The target is an SCP-2 sterol transfer family protein from Actinomycetes, possibly a single domain of it.

Target sequence: MTAIDDFFADLERRGHEPMLRRLSATVRWDILDGDRTEHRLVRIDHGDLRVAVSDEPADCVIIAERAVCDDVVSGRTSALAALLRGAAAIDGDFELMVLAQRLFPRTSGGSAGRAVAAAGGPPS

Starting antibody Fv, numbered sequentially along each chain: VH: QVQLQESGPGLVKPSETLSLTCSVSGGLVSDYFWTWIRQPPGKGLEWVGYIIGGLGTNYNPSLKSRITISVAPSKNHFSLELTSMTAADTAVYYCARQSEDGGLGFGYWGQGTLVTVSS VL: DIVMTQSPVSLPVTPGEPASISCNSSQSLLTKYGYTNLDWYLQKPGQSPKLMIYLVDDRAFGVPDRFSGSGSGTDFTLKISRVEAEDVGVYYCMQGFQGLYTFGPGTRVDIK

Predicted starting complex, target first:
Amino acid sequence: MTAIDDFFADLERRGHEPMLRRLSATVRWDILDGDRTEHRLVRIDHGDLRVAVSDEPADCVIIAERAVCDDVVSGRTSALAALLRGAAAIDGDFELMVLAQRLFPRTSGGSAGRAVAAAGGPPS
Amino acid sequence: QVQLQESGPGLVKPSETLSLTCSVSGGLVSDYFWTWIRQPPGKGLEWVGYIIGGLGTNYNPSLKSRITISVAPSKNHFSLELTSMTAADTAVYYCARQSEDGGLGFGYWGQGTLVTVSS
Amino acid sequence: DIVMTQSPVSLPVTPGEPASISCNSSQSLLTKYGYTNLDWYLQKPGQSPKLMIYLVDDRAFGVPDRFSGSGSGTDFTLKISRVEAEDVGVYYCMQGFQGLYTFGPGTRVDIK
Repeated sequence: MTAIDDFFADLERRGHEPMLRRLSATVRWDILDGDRTEHRLVRIDHGDLRVAVSDEPADCVIIAERAVCDDVVSGRTSALAALLRGAAAIDGDFELMVLAQRLFPRTSGGSAGRAVAAAGGPPS
Repeated sequence: QVQLQESGPGLVKPSETLSLTCSVSGGLVSDYFWTWIRQPPGKGLEWVGYIIGGLGTNYNPSLKSRITISVAPSKNHFSLELTSMTAADTAVYYCARQSEDGGLGFGYWGQGTLVTVSS
Repeated sequence: DIVMTQSPVSLPVTPGEPASISCNSSQSLLTKYGYTNLDWYLQKPGQSPKLMIYLVDDRAFGVPDRFSGSGSGTDFTLKISRVEAEDVGVYYCMQGFQGLYTFGPGTRVDIK
């Protein structure tokens, strides 16, 4: 199991995020790995979380190389920071990506955010 | 330990361009989105605009034609330029940063700097 | 453009008693995703604004639980269950619907 696999499995096990309780939306991660793309769809329904391997359309799609996604799920960088410096791309509603950061580990240099235990990586 | 500090001229002549800088410590300017808000003396708060790193800017429609907001990552600054200044632009100018635990809101603010437009 | 209003304009309070501030928008602030970008800020005399409540009813870090937000659509309320002397200042609501931001005109809270 990779760190990315562990992260999404932990989201499914968590099942609910109170900070997203008013949000119903889909966020898809497209993880680029050579010629291959992995798709991880997170369905949020009033904060209830479901994760699937699926390339169905989503309200917000975040696109990054595997190494960048490893950094995000490990808390070495935030998804927002990766996007702002051009290491990731977004298709869809930017505000959803900002709100969805609540699902990820807080970076060591970040402000007070939600601390989430990341499988296979140090907390940040 | 996030700190923001505005700097720039306190006095600007009518029709000239205001240039303000926000110096950032306790985080990288490239990692967040950044906002300018102003407050005329004795009056309420007015949003000027924000910059979302390399993704772009959103500006208050009433000021849009006169605003440029930009980042300088090498100095860890971001800045505001406001052209064609008039007396109506006299205000305290604040820089602010989004807060990760504050939704889409502004959790970190500078102390503000007064800009007076006077001949 | 979205117009924000607040009532009352001025609110004299007695310490230990509850207080309530209203904020109204000229159109619904509810997004198609179910969240509402509506914040409350407190500006104490001579100070910068401080984020108190975000997304209608979430308290910002370090904000005491005597502060609570509520509302939906066009009507929003900030409540202080028991006012303390340190709560004086001007309270602003702010909407951020679709990435454009507007503050309300403010409600001044003072001790009687």

All structures and binding effects here are model predictions, not experimental findings.

The first candidate carries VH Ser30Glu, Leu55Met and Glu100Trp. Ser30 grazes target Ala81 and Leu84, Leu55 rests on target Leu83, Leu84 and Phe94, and Glu100 hydrogen-bonds to target Ser111. For this variant, predicted affinity holds steady. The pose shifts, and Trp100 lies against target Gln101, Arg102 and Arg106, but Met55 gives up Leu84 and Glu30 remains peripheral. Gains and losses may cancel, and the starting design stays the parent sequence.

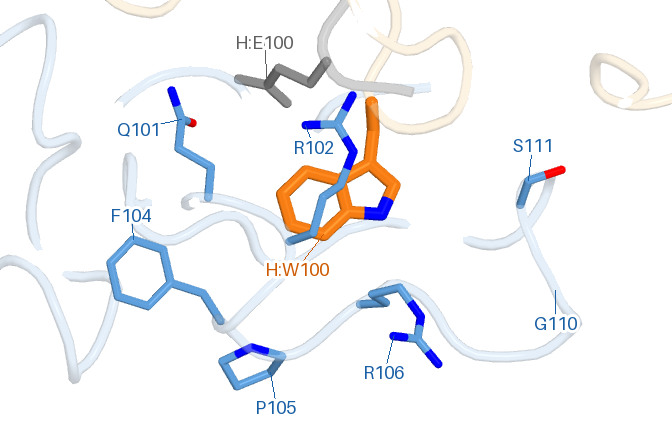
VH Glu100Trp near target Gln101, Arg102, Arg106 and Ser111, with the old side chain gray, the new one orange and target residues blue. Throughout, dashed lines are the polar contacts of just the one model drawn; a bond that most other predictions lack is treated as absent in the text.

Next come VH Ser30Val, VH Asp101Asn and VL Gly34Trp, at residues that only brush the target: Ser30 at Ala81 and Leu84, Asp101 at Ala112, and Gly34 at Arg22. I'd call this set neutral for predicted binding. Asn101 forms a backbone hydrogen bond with target Arg102, and Trp34 leans on target Ser24 and His46. These extra contacts bring no evident benefit, and the replacements are set aside.

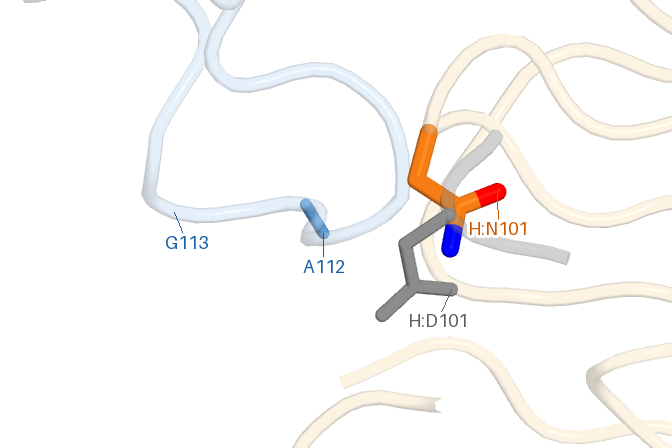
VH Asp101Asn near target Ala112 and Gly113.

VH Tyr32Ser is paired with VL Gly99Trp. Tyr32 lightly touches target Leu80, Leu84 and the Gly109 to Ser111 stretch, while Gly99 skims target Glu95. The pair appears to impair binding in the model. Ser32 no longer reaches that stretch, and Trp99 settles on target Phe94 and Glu95 while VH Leu104 loses its contact with Glu95. Either the missing ring or the added bulk could be responsible.

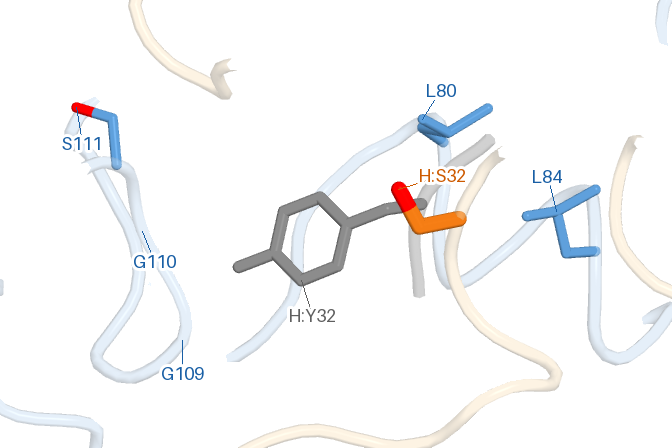
VH Tyr32Ser with target Leu80, Leu84 and Gly109 to Ser111.

Another candidate combines VH Tyr32His, Leu104Met and Tyr108Arg. Tyr32 has the light contacts just described, Leu104 sits against target Glu95, Val98 and Leu99, and Tyr108 has no lasting contact. If these are introduced, the predicted verdict for binding is no change. His32 keeps a ring and meets Ser111, Met104 holds Glu95 and Val98, and Arg108 stays clear. Broadly similar side chains at the contacting positions probably explain the tolerance.

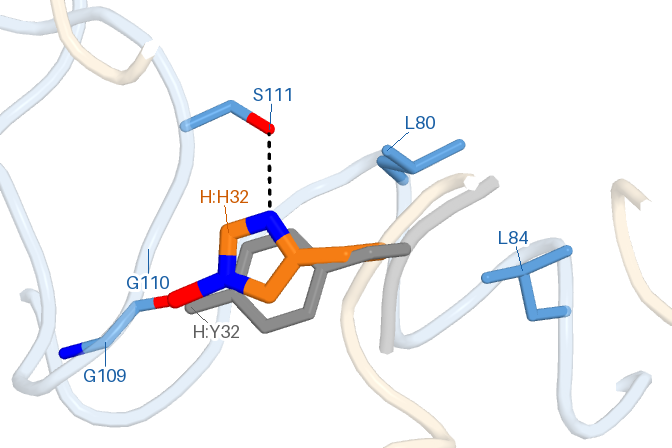
VH Tyr32His with target Leu80, Leu84 and Gly109 to Ser111.

VH Glu100Lys then joins VL Tyr33Arg and Gly96Ile. Glu100 bonds to target Ser111, and Gly96 grazes target Glu95. Tyr33 pairs backbones with target Ser24, lies against Ala25, Asp59, Asp93 and Leu96, and hydrogen-bonds to Asp93. Relative to the parent sequence, predicted binding deteriorates sharply. The model cannot place the antibody reliably, so no new contacts can be read. Added positive charge or crowding at the former glycine might contribute, but no single replacement can be blamed.

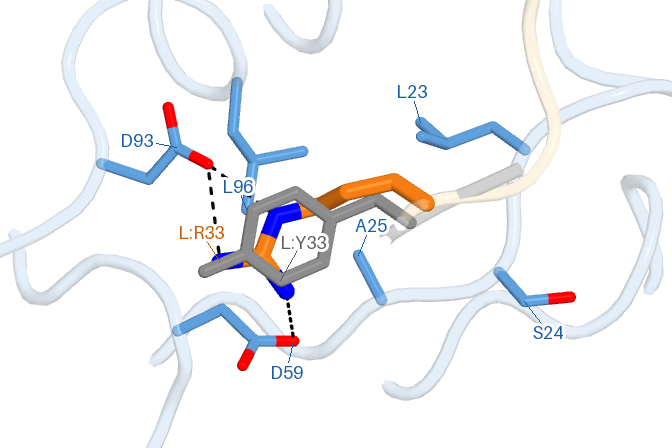
VL Tyr33Arg with target Ser24, Ala25, Asp59, Asp93 and Leu96.

The following candidate carries VH Gly53Asp and Asp101Ser, at residues just within reach of target Leu84 and Ala112, respectively. For this variant, predicted affinity declines. Asp53 still skims Leu84, and Ser101 brushes target Arg102 and Arg106. The contacts explain little, although a carboxylate beside a leucine may be costly, as may the loss of glycine's backbone freedom.

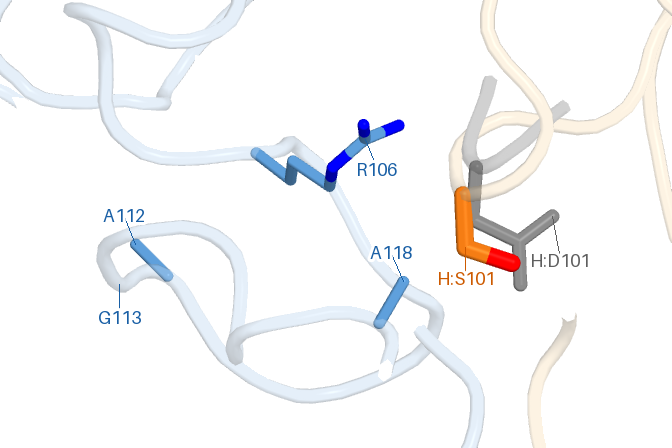
VH Asp101Ser near target Arg106, Ala112, Gly113 and Ala118.

VH Asp101Ser recurs with VH Ile52Pro and VL Gly96Asn. Ile52 presses on target Leu84 and Phe94, whereas Asp101 and Gly96 only graze target Ala112 and Glu95. I'd call this combination a loser for predicted binding. Ser101 gains a backbone hydrogen bond with target Arg102 and Asn96 adds little, while Pro52 keeps Leu84 but loses Phe94. Thinner cover of that hydrophobic patch is a plausible cost, though Ser101, shared with the previous candidate, is also suspect.

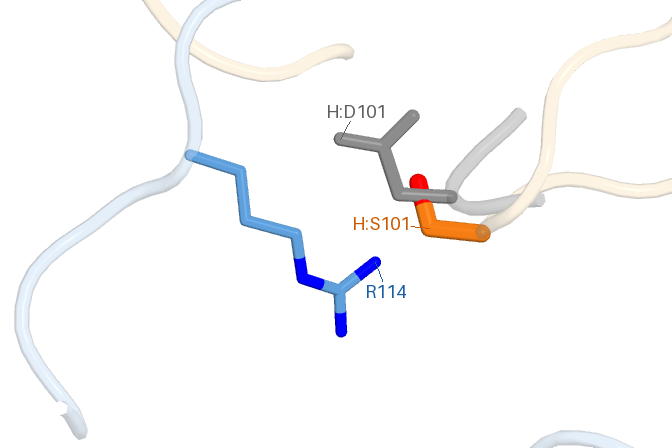
VH Asp101Ser near target Arg114, with the old binder laid onto the new pose.

VL Asp57Ile and Asp58Lys alter neighboring acids. Asp57 forms salt bridges with target Arg21 and Arg22, and Asp58 with Arg21. These replacements appear to weaken modelled binding. Ile57 merely rests against Arg22, and Lys58 lies on target Met19 with its positive charge near Arg21. Exchanging attraction for repulsion is the likely reason, despite contacts gained elsewhere.

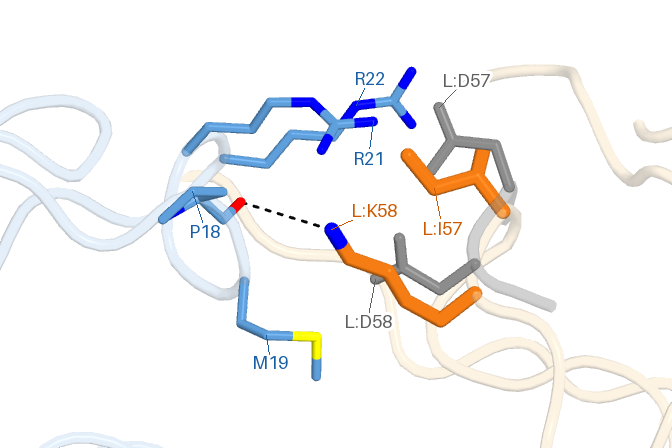
VL Asp57Ile and Asp58Lys with target Pro18, Met19, Arg21 and Arg22.

VH Leu104Phe accompanies VL Tyr33Phe. Leu104 covers target Glu95, Val98 and Leu99, and Tyr33 lies beside target Ser24 and Ala25 while bonding to Asp93. With these introduced, the computed verdict is unchanged binding, and the parent sequence stands. Phe104 touches the same residues as leucine, and Phe33 loses only the hydrogen bond to Asp93. The tyrosine hydroxyl therefore seems dispensable.

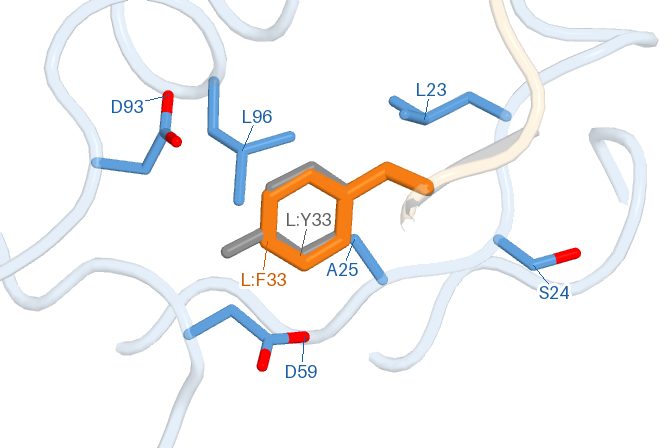
VL Tyr33Phe with target Ser24, Ala25, Asp59, Asp93 and Leu96.

The next replacements are VH Tyr108Asn and VL Tyr35Trp. Tyr108 makes no persistent contact, while Tyr35 lies on target Leu23 and Leu99 and hydrogen-bonds to Glu95. Against the parent sequence, predicted binding deteriorates. Trp35 keeps both leucines and pairs backbones with target Arg22, but loses the hydrogen bond to Glu95. Since Asn108 stays off the target, that lost bond is the more visible explanation, though an indirect effect of Asn108 remains possible.

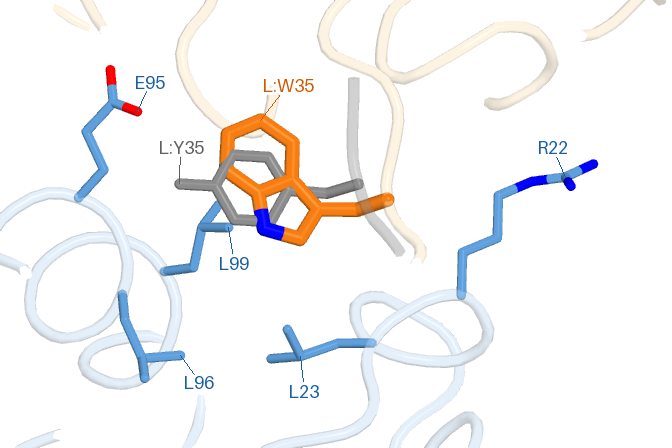
VL Tyr35Trp with target Arg22, Leu23, Glu95, Leu96 and Leu99.

VH Asp31Phe and Glu100Gln are combined with VL Leu55Lys. Asp31 abuts target Ala81, Glu100 bonds to target Ser111, and VL Leu55 brushes target Leu99 and Arg102. For this variant, computed affinity falls. The pose shifts: Phe31 reaches target Ala79, Leu83, Ile90 and Met97, Lys55 bonds to the backbone of target Met19, and Gln100 makes only glancing contacts. VH Leu55 also leaves target Leu84. The new arrangement presumably fits less well despite its fresh hydrophobic contacts.

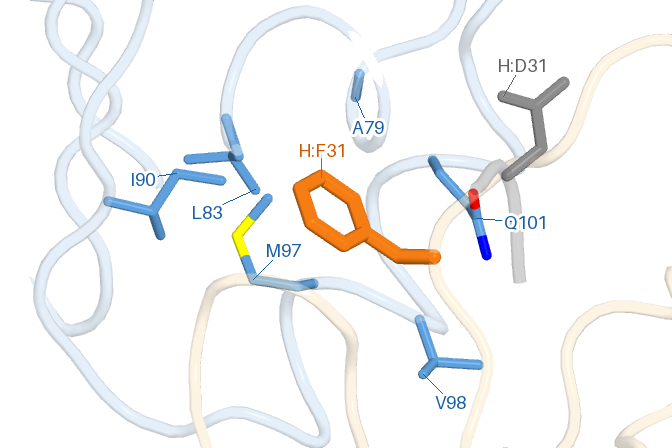
VH Asp31Phe with target Ala79, Leu83, Ile90 and Met97, the old binder laid onto the new pose.

VH Gly54Ser is tried with VL Val56Ile. Gly54 skims target Leu84, and Val56 has no regular partner. I'd call this pair a winner for predicted binding, and it becomes the parent sequence. Ser54 lightly touches target Leu83, Leu84 and Gly86, Ile56 brushes target Arg22, and VH Asp31 gains a salt bridge with target Arg85. Small additions may refine the fit, but that bridge also forms in unimproved candidates, so it cannot be the whole explanation.

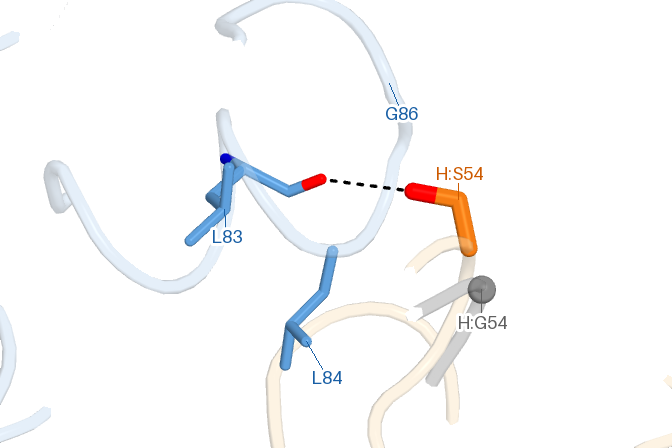
VH Gly54Ser with target Leu83, Leu84 and Gly86.

On this background come VL Tyr33Asn, Asp58Glu and Gln98Gly. Tyr33 adjoins target Ser24, Ala25, Asp59, Asp93 and Leu96, Asp58 pairs with target Arg21, and Gln98 has no steady partner. The set appears to have no effect on modelled binding and is not kept. Asn33 retains the Ser24 backbone pairing and the Leu96 contact, and adds hydrogen bonds to Ser24 and Asp59. Glu58 preserves the salt bridge, and Gly98 stays clear. Polar bonds may compensate for the missing ring.

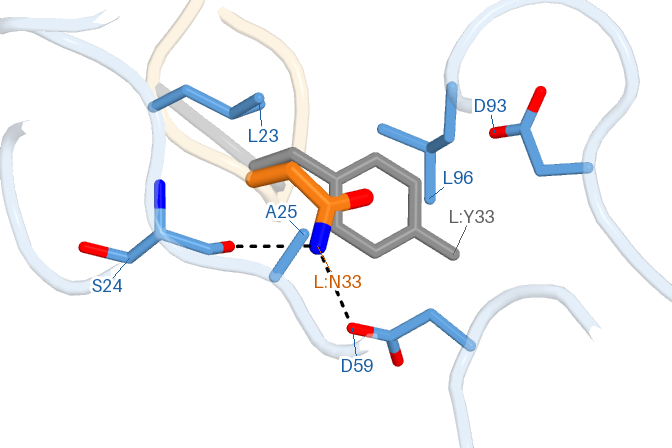
VL Tyr33Asn with target Ser24, Ala25, Asp59, Asp93 and Leu96.

VL Asp58Glu is also paired with VH Glu100Asp. Asp58 bridges to target Arg21, while Glu100 has no lasting contact in this parent sequence. If both are introduced, the expected verdict is no change in binding, so neither is retained. Glu58 again holds Arg21 and rests on target Met19, and Asp100 only skims target Gly110 to Ala112. At position 58, charge seems to matter more than length.

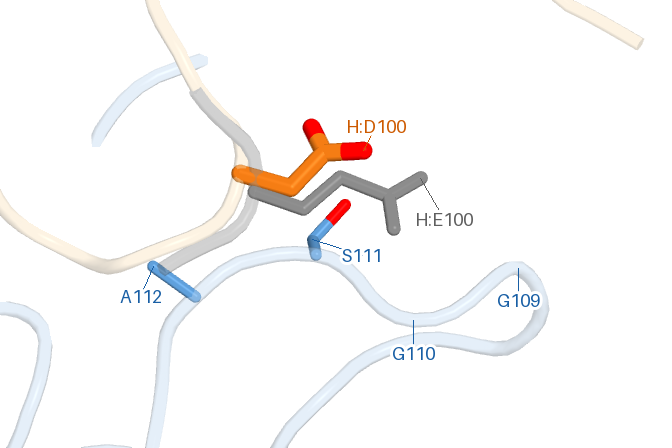
VH Glu100Asp with target Gly109 to Ala112.

A further candidate carries VH Phe33Ile, Ile52Ala and Gln98His. Phe33 grazes target Leu84 and Phe94, Ile52 presses on both, and Gln98 brushes target Leu80 and Val98. Relative to the parent sequence, predicted binding improves, and all three replacements are kept. The pose shifts, and Ile33 now sits against Leu80, Leu84 and Phe94. Ala52 retains only a light touch on Leu84, His98 has no steady contact, and VH Leu55 releases target Leu83. Ile33 seems to take over the hydrophobic patch, perhaps using room vacated by Ile52, a transfer not seen with Ile52Pro. The individual contributions remain unresolved.

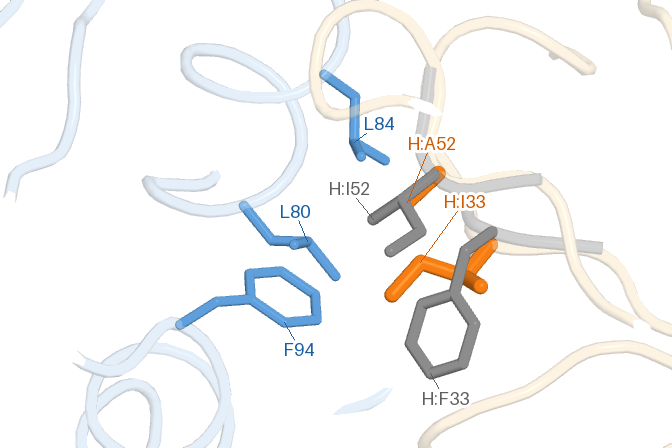
VH Phe33Ile and Ile52Ala with target Leu80, Leu84 and Phe94.

This candidate is the best overall, with a confidently modelled interface and stronger predicted binding than the start. It carries VH Phe33Ile, Ile52Ala, Gly54Ser and Gln98His, plus VL Val56Ile.

Final sequence: VH: QVQLQESGPGLVKPSETLSLTCSVSGGLVSDYIWTWIRQPPGKGLEWVGYIAGSLGTNYNPSLKSRITISVAPSKNHFSLELTSMTAADTAVYYCARHSEDGGLGFGYWGQGTLVTVSS VL: DIVMTQSPVSLPVTPGEPASISCNSSQSLLTKYGYTNLDWYLQKPGQSPKLMIYLIDDRAFGVPDRFSGSGSGTDFTLKISRVEAEDVGVYYCMQGFQGLYTFGPGTRVDIK

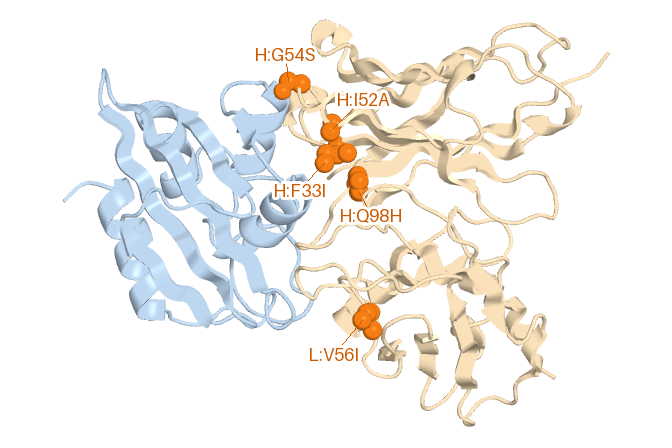
The final complex, target pale blue and binder pale orange, with side chains that differ from the start as orange spheres.

The predictions favor hydrophobic cover of the target's helices. VH Ile33 and Leu55 share target Leu84 and Phe94, with Ile33 also reaching Leu80 and a small alanine at VH 52. VH 104 meets target Glu95 and Val98 with leucine, methionine or phenylalanine. Polar groups serve the edge of this surface: in the final model, VH Ser54 hydrogen-bonds to the backbone of target Leu83, Leu84 and Gly86, and VH Asp31 pairs with target Arg85.

On VL, the predictions favor acids at 57 and 58 facing target Arg21 and Arg22, and tyrosine at 35 to cover target Leu23 and Leu99 while bonding to Glu95. VL 33 pairs backbones with target Ser24 as tyrosine, phenylalanine or asparagine. They disfavor removing the acidic pair and, less certainly because the changes come in groups, arginine at VL 33, serine at VH 101, and replacing the glycines at VH 53, VL 96 and VL 99. Large aromatic replacements often add contacts here, but no candidate carrying one improves predicted binding.